# Lys33 and the helical face around it: a mutation-by-mutation look at one minibinder

Lys33 is the residue to look at first on this target, a zinc-ribbon containing domain-containing protein from Gammaproteobacteria. In the starting minibinder, the backbones of Ile48 and Ile51 both hydrogen-bonded to it, and Asp52 formed a salt bridge with it. Around Lys33 lay a helical surface that mixed greasy residues (Val10, Leu14, Leu40, Val47, Leu54) with charged ones (Arg25, Lys37, Asp65).

The binder met this surface with its helices 3 and 4. Every structure and every binding effect described here was computed; nothing was measured.

Target: MPVHGTVEAVMDTLEGAKEVAKVIRQSGYLLEKSDLKRVLADLTASVSEAKMELTLLQDVIEEKDAELIRMHEAIVYRGNLKRRGDGYYKTLDGRPFGQPYCSYCWEKDSHLFHLHNKILSRDTRVCPHCKNEYQAVRTPFLDAVNVA

Starting binder: GDDDELDDEIIKIIVSLAKTNPEAAVFILFLFFGDDAEKQTEILSKVIDSIDDPEELSDFIELFLEGLIMSFLEFIKSKLKNIKNRKKILKKQ

Predicted starting complex, target first:
Amino acid sequence: MPVHGTVEAVMDTLEGAKEVAKVIRQSGYLLEKSDLKRVLADLTASVSEAKMELTLLQDVIEEKDAELIRMHEAIVYRGNLKRRGDGYYKTLDGRPFGQPYCSYCWEKDSHLFHLHNKILSRDTRVCPHCKNEYQAVRTPFLDAVNVA
Amino acid sequence: GDDDELDDEIIKIIVSLAKTNPEAAVFILFLFFGDDAEKQTEILSKVIDSIDDPEELSDFIELFLEGLIMSFLEFIKSKLKNIKNRKKILKKQ
């Protein structure tokens, strides 16, 4: 949406309305009231439309900013994730720690999903997104205390 | 409902003031209806119908146009301030 064009259109309309007011004052003739009403109604509608378009543009900017943040985080995690066994982990000082992420989702689409224990099983972890199952011994929860 | 009845009373006040105290009429108009183009159009139509003297009509219209310009510029300024604040937040992240 071209913000400059919208503001320019409103300012052009305002200038036209100012000329009508000048003609009323300078000539002493009554302008036809229906023409004056139409010009002013067009002006108020143009301002209202411009406000709506600027609000929609602000919404688009907010959406694009959120997408840029998600992309930046994905780039940061790609540089800071380390595969150990069948899971991916955040690193602290180059050491993997914490809860494993699904290796399939990360390698395929750069999606981050923590692995969970399969219901009623201590030997199996499952990705909530792709449903792949992993051996728990291959996807251990790594203790943050080892970093201290 | 009750909001419509209040709006109608405020519109009557604005129209009654437009001839004798146009500054007050315009001030009240933008105070209550600055974001309501339909009410602005309704008020303008009623004021235009009520004033036969071209100098009095021109006085009101000039003040209305000044108010509309100021209201729109303040709206733009508010939107630019929001964009500037958003850029500050993104830089900190």

Each mutant below carried two mutations and was compared with the reference, meaning the best design so far.

## I48Q and E62D

Against the reference, I48Q with E62D was predicted to leave a much poorer binder, so the starting design stayed the reference. Ile48, on helix 3, had packed against the target's Lys33, Leu36 and Lys37. Glu62, on helix 4, had paired with Arg25. Neither new side chain could be placed with confidence. Polar glutamine probably suited the greasy spot by Leu36 less well, but the pair can't be separated.

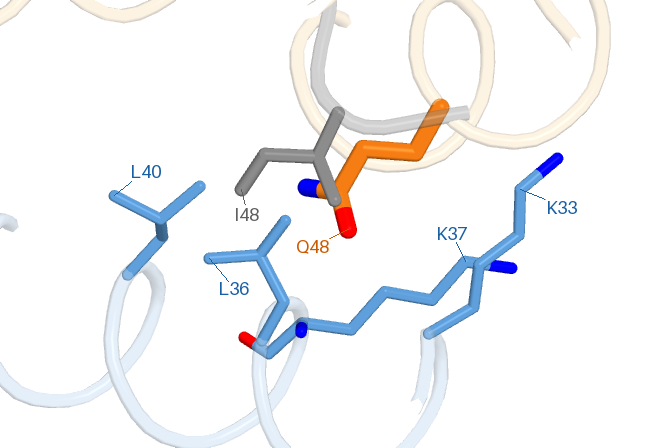
Close-up of I48Q, with the old side chain in gray, the new one in orange, and the target's Lys33, Leu36, Lys37 and Leu40 in blue. Each close-up shows one of several predicted models, with close polar atoms joined by dashes; a bond that most other predictions lack is treated as absent in the text.

## L57E and L68Y

The L57E and L68Y mutant showed much reduced predicted binding, and the reference was kept. On helix 4, Leu57 had only grazed the target's Leu36, and Glu57 did little more there and at Lys33. Tyr68 kept Leu68's contacts with Leu43 and Val47, and added Thr44 along with a hydrogen bond to its backbone. Elsewhere, the binder's Asp52 lost its salt bridge with Lys33. Tyrosine's extra bulk may have disturbed the neighbors, despite its own gains.

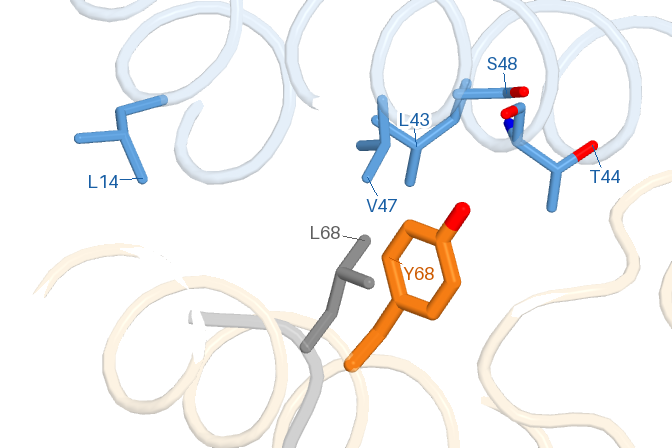
Close-up of L68Y beside the target's Leu14, Leu43, Thr44, Val47 and Ser48.

## L73I and K79F

The L73I and K79F mutant was predicted to be a stronger binder than the reference, and it became the new reference. Both positions are on helix 4. Leu73 had no steady contact with the target, whereas Ile73 packed against Leu14. Lys79 had hydrogen-bonded to Gln58; Phe79 instead covered Leu54, Leu57, Gln58 and Ile61. A greasy aromatic ring plausibly suits that patch better than a charged lysine, though the two mutations were never tested apart.

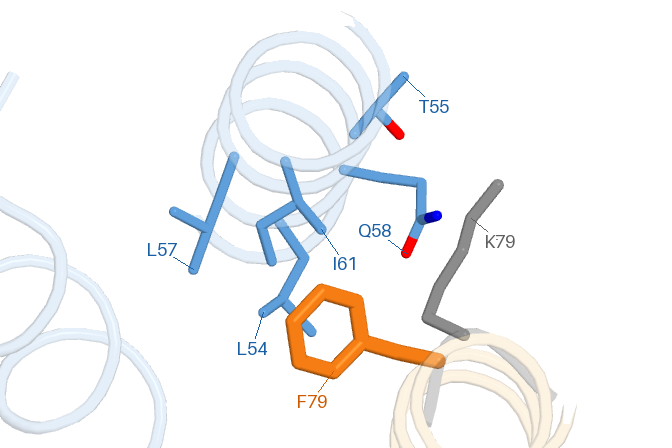
Close-up of K79F beside the target's Leu54, Thr55, Leu57, Gln58 and Ile61.

## L65F and N82H

Against the reference, L65F with N82H was predicted to leave a much poorer binder, and it was dropped. Leu65, mid-helix 4, had packed on the target's Ala21, Ile24 and Leu40; Phe65 moved to Ala17, Lys18 and Leu43. Asn82 had only brushed Gln58, while His82 packed on it and hydrogen-bonded to the target's Glu62. The bulkier phenylalanine may not have fitted where leucine had been.

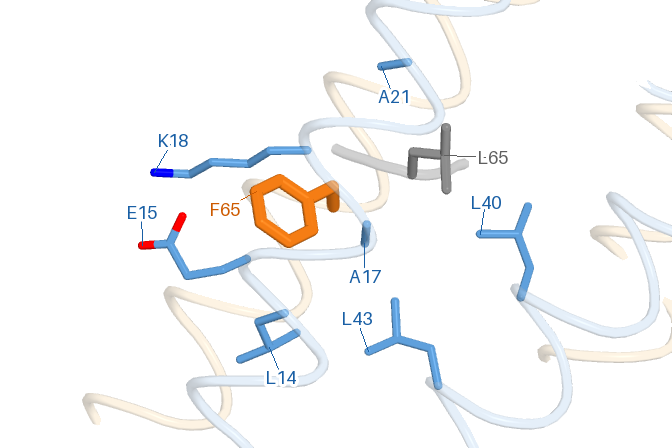
Close-up of L65F beside the target's Leu14, Glu15, Ala17, Lys18, Ala21, Leu40 and Leu43.

## E62T and L68V

The E62T and L68V mutant showed reduced predicted binding, so the reference stood. Glu62 had lightly touched the target's Arg25 and Tyr29; Thr62 only grazed Ala21. Leu68 had reached Leu43, Thr44 and Val47, but Val68 kept only Leu43. Valine's smaller side chain probably left part of that surface uncovered, though the loss of negative charge at position 62 could also have counted.

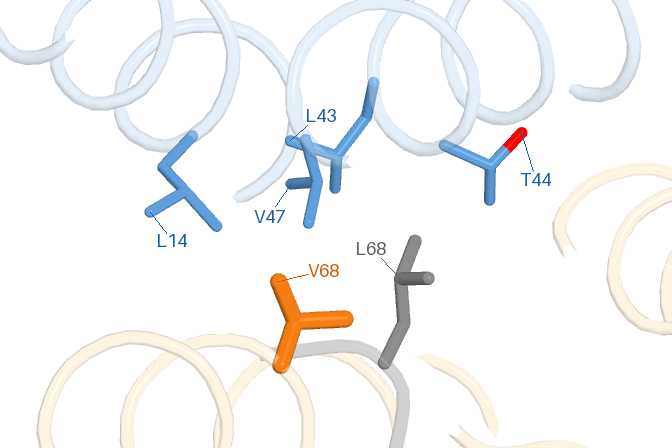
Close-up of L68V beside the target's Leu14, Leu43, Thr44 and Val47.

## S58E and F79Y

The S58E and F79Y mutant was predicted to be a weaker binder than the reference, which was retained. On helix 4, Ser58 had packed on the target's Tyr29; Glu58 kept that contact, added Ile24 and hydrogen-bonded to Tyr29. Tyr79 held on to Leu54 and Gln58 but lost Leu57 and Ile61. Tyrosine's polar hydroxyl may sit less comfortably in this greasy patch.

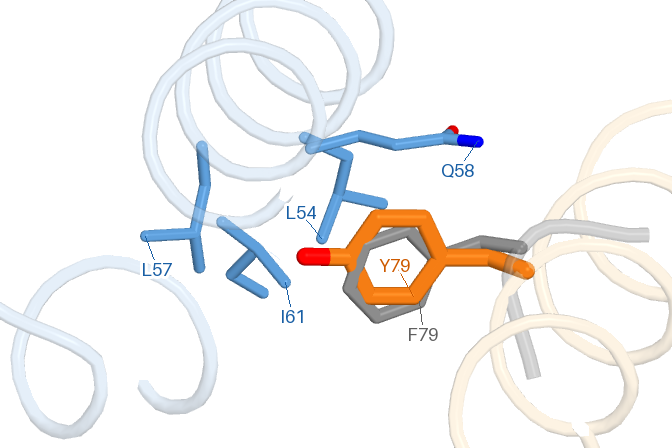
Close-up of F79Y beside the target's Leu54, Leu57, Gln58 and Ile61.

## F72Y and R86Q

Against the reference, F72Y with R86Q was predicted to leave a much poorer binder, and it was not carried forward. Phe72, on helix 4, had touched six target residues: Val10, Thr13, Leu14, Val47, Ala50 and Lys51. Tyr72 kept only Val10, Val47 and Ala50. Nearer the end of the helix, Arg86 had formed a salt bridge with Asp65, which neutral Gln86 merely grazed. Ile73 and Ile76 of the binder also came away from Leu14. An added hydroxyl seems a poor match for such a greasy pocket, but R86Q may share the blame.

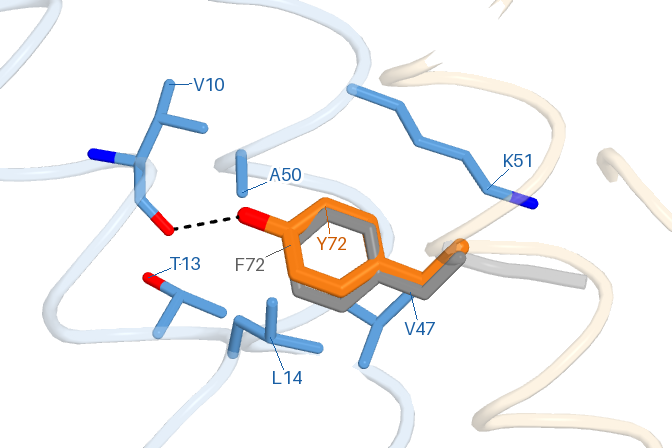
Close-up of F72Y beside the target's Val10, Thr13, Leu14, Val47, Ala50 and Lys51.

## I48S and F64L

The I48S and F64L mutant showed much reduced predicted binding, and the reference did not change. Ile48 had again packed on the target's Lys33, Leu36 and Lys37, while Phe64, on helix 4, had packed on Thr44. Neither replacement settled into a trustworthy position. Serine is small and polar, so it probably couldn't replace isoleucine's greasy contact, but F64L remains a possible contributor.

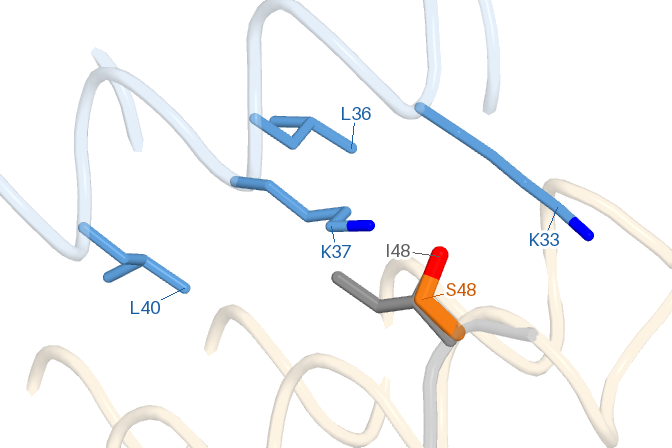
Close-up of I48S beside the target's Lys33, Leu36, Lys37 and Leu40.

## L65F and L90G

The L65F and L90G mutant was predicted to be a far weaker binder than the reference, which stayed in place. Phe65 kept the target's Leu40 but traded Ala21 and Ile24 for Ala17 and Leu43. Leu90, near the end of helix 4, had packed on Ile69; Gly90 had no steady contact. Glycine has no side chain to offer, and the larger ring at 65 may again have been hard to fit.

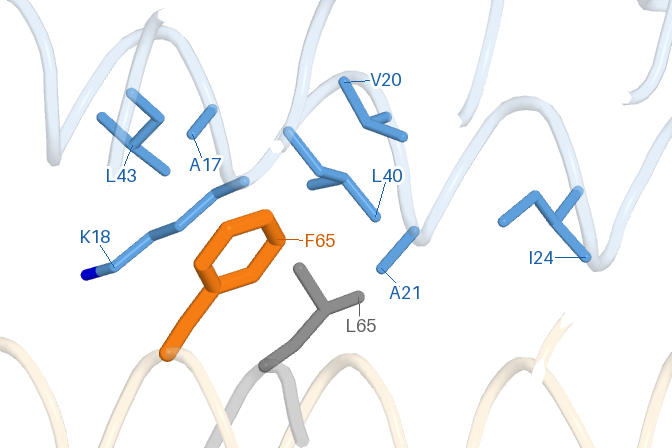
Close-up of L65F beside the target's Ala17, Lys18, Val20, Ala21, Ile24, Leu40 and Leu43.

## L65F and L68V

Against the reference, L65F with L68V was predicted to leave a much poorer binder, so it was set aside. Phe65 packed on the target's Ala17 and Lys18, giving up Ala21, Ile24 and Leu40. Val68 kept Leu43 but lost Thr44 and Val47. One side chain had become larger and its neighbor smaller, which may have spoiled the fit between the helices.

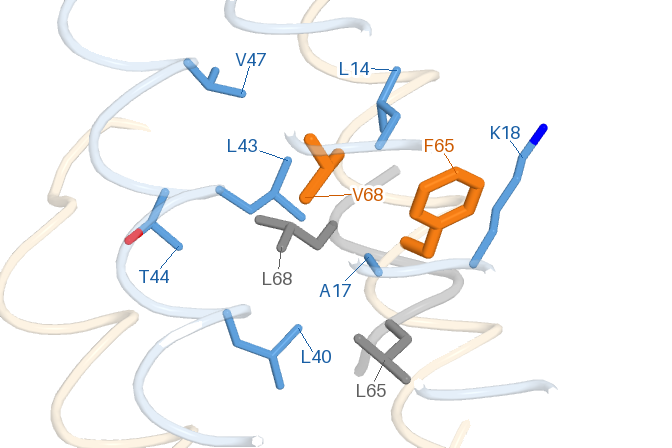
Close-up of L65F and L68V beside the target's Leu14, Ala17, Lys18, Leu40, Leu43, Thr44 and Val47.

## F79L and N82L

The F79L and N82L mutant showed reduced predicted binding, and the reference remained. Leu79 still packed on the target's Leu54 and Gln58, but no longer on Leu57 or Ile61. Leu82 packed on Gln58, where Asn82 had only brushed it. Leucine is greasy but smaller than phenylalanine, which may explain the lost coverage.

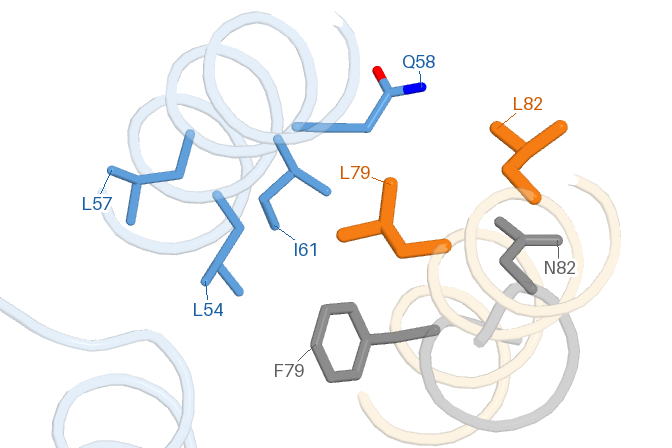
Close-up of F79L and N82L beside the target's Leu54, Leu57, Gln58 and Ile61.

## S45A and F79Y

The S45A and F79Y mutant was predicted to be a weaker binder than the reference, which was kept. Ser45, on helix 3, had packed on the target's Lys37 and hydrogen-bonded to it; Ala45 kept only the packing, having no hydroxyl. Tyr79 hydrogen-bonded to the backbone of Leu54 but lost its packing on Leu57, Gln58 and Ile61. That new bond may not have repaid the lost greasy contact.

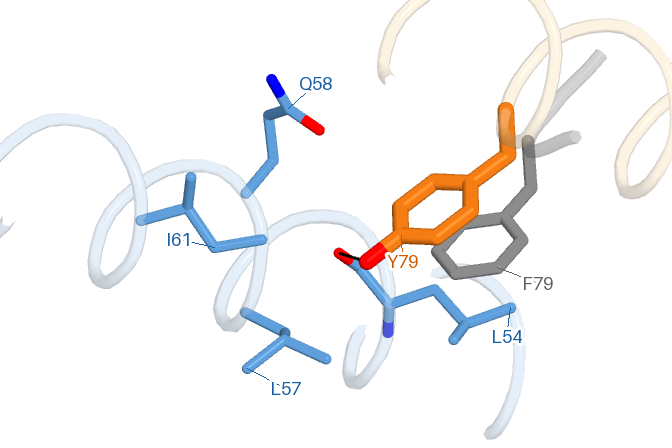
Close-up of F79Y beside the target's Leu54, Leu57, Gln58 and Ile61.

## S58N and E62D

Against the reference, S58N with E62D was predicted to leave a better binder, and it became the new reference. Ser58 had packed on the target's Tyr29, while Asn58 made no steady contact. Glu62 had only skimmed Arg25 and Tyr29; Asp62 packed on Arg25 and formed a salt bridge with it. Both acids carry the same charge, so the shorter side chain may simply have suited this spot better.

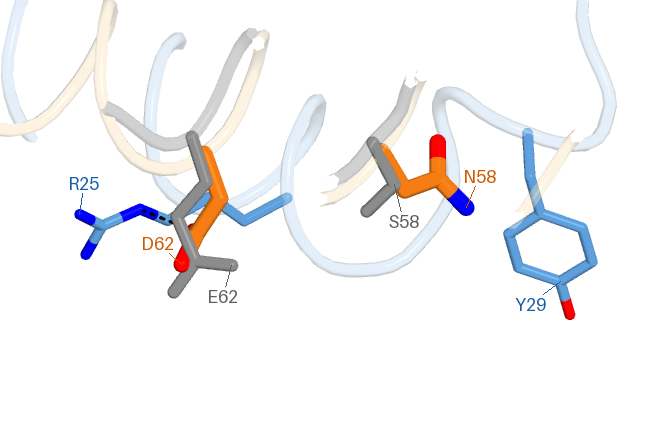
Close-up of S58N and E62D beside the target's Arg25 and Tyr29.

## L44I and K92L

The L44I and K92L mutant showed essentially unchanged predicted binding, so the reference was not replaced. On helix 3, Ile44 packed on the target's Leu40 just as Leu44 had. At the far end of helix 4, neither Lys92 nor Leu92 made steady contact. Leucine and isoleucine are alike in size and greasiness, which fits the flat result.

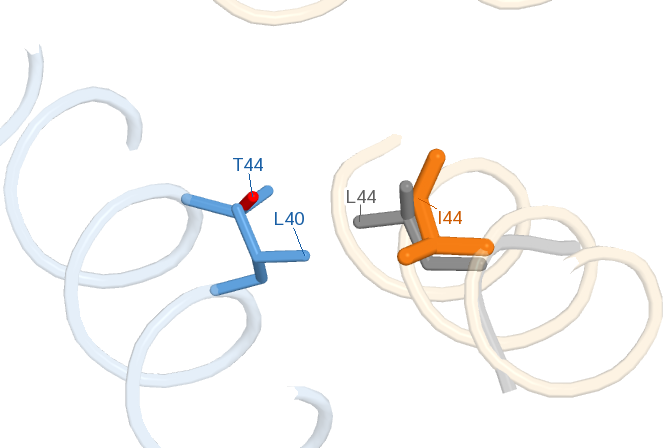
Close-up of L44I beside the target's Leu40 and Thr44.

## G34L and R86A

The G34L and R86A mutant was predicted to be about the same as the reference in binding, and the reference stayed. In the loop before helix 3, Gly34 and Leu34 alike only grazed the target's Lys51. Arg86 had packed on Ile61 and formed a salt bridge with Asp65, whereas Ala86 barely met Asp65. The contacts don't explain why losing that salt bridge came at so little predicted cost.

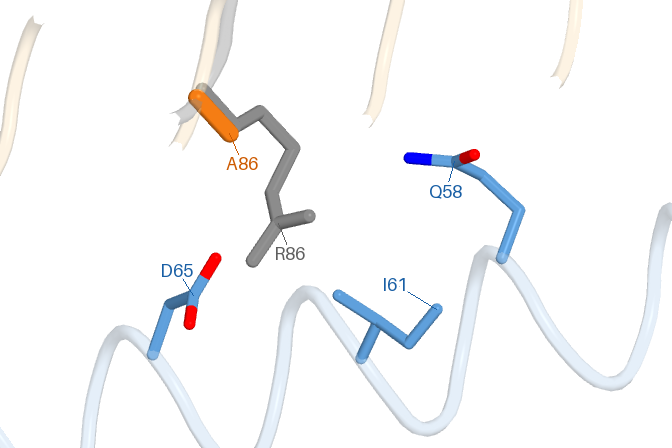
Close-up of R86A beside the target's Gln58, Ile61 and Asp65.

## I48L and D49G

Against the reference, I48L with D49G was predicted to leave a poorer binder, and it was rejected. Leu48 kept the backbone hydrogen bond to the target's Lys33 and the packing on Leu36 and Lys37, but no longer packed on Lys33. Asp49, its neighbor on helix 3, had formed a salt bridge with Lys37, and Gly49 made no steady contact. Losing that charge pair is a likely cause, though I48L may have added to it.

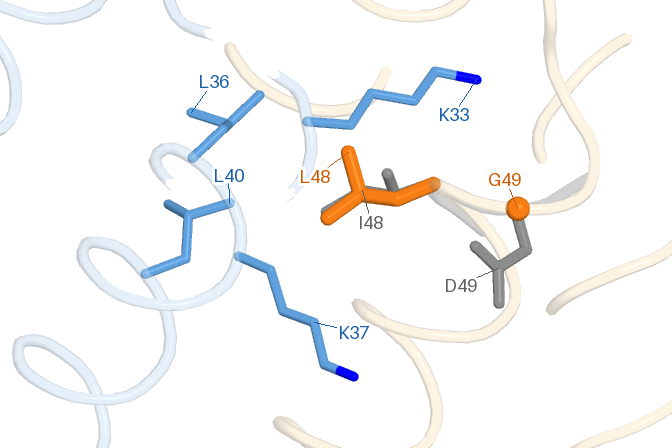
Close-up of I48L and D49G beside the target's Lys33, Leu36, Lys37 and Leu40.

## S71Y and R86N

The S71Y and R86N mutant showed much reduced predicted binding, leaving the reference as it was. On helix 4, Ser71 and Tyr71 both just touched the target's Lys51. Asn86 lost Arg86's packing on Ile61 and salt bridge with Asp65, and only grazed Glu62. The binder's Ile76 also lost Met11 and Leu14. Since R86A had cost little, the bulk of Tyr71 may have mattered more, but the contacts don't settle it.

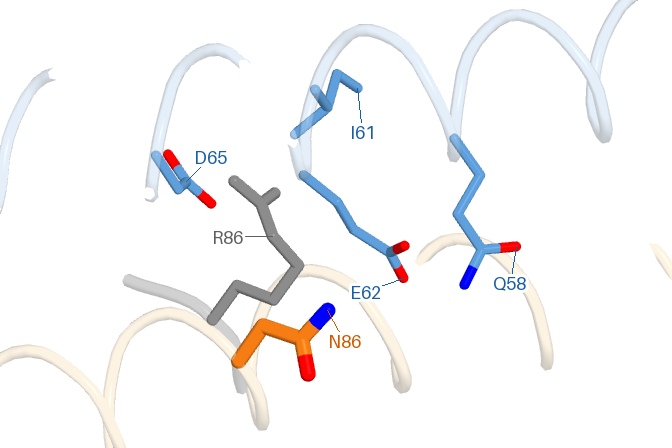
Close-up of R86N beside the target's Gln58, Ile61, Glu62 and Asp65.

## The overall best

The S58N and E62D mutant, which also carried L73I and K79F, finished as the best design and was predicted to bind far better than the start.

Final binder: GDDDELDDEIIKIIVSLAKTNPEAAVFILFLFFGDDAEKQTEILSKVIDSIDDPEELNDFIDLFLEGLIMSFIEFIKSFLKNIKNRKKILKKQ

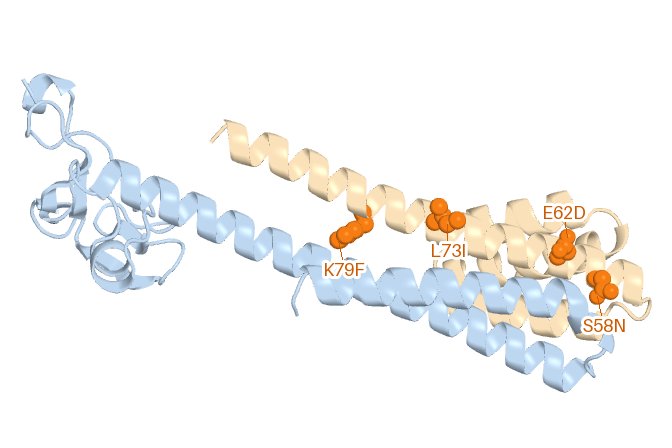
The whole final complex, with the target in pale blue, the binder in pale orange, and the side chains that differ from the start shown as orange spheres.

## What this target wants from a binder

The predictions favor a greasy stripe along helix 4. Leucine at 65 and 68 did better than the alternatives tried, Phe65 in three mutants and Tyr68 or Val68 in three. Phenylalanine looked best at 79, where tyrosine and leucine both fell short, and probably at 72, where only tyrosine was tried. Isoleucine at 73 came with a gain, but alongside K79F.

On helix 3, the predictions favor isoleucine at 48, over glutamine, serine and, less clearly, leucine. Acids suit the target's basic residues: Asp49 for Lys37, Asp52 for Lys33 and Asp62 for Arg25. E62D appeared in both a failed and an improved mutant, so its value is likely but not isolated. Position 44 seemed to accept either leucine or isoleucine, and Arg86 looked dispensable in one mutant but not clearly so in the others.

The things to avoid are polar groups in the greasy stripe, larger side chains at 65 and 68, and the loss of acids facing Lys37 or Arg25. A new hydrogen bond was no guarantee of a better prediction. Because every mutant carried two mutations, these remain leanings rather than rules.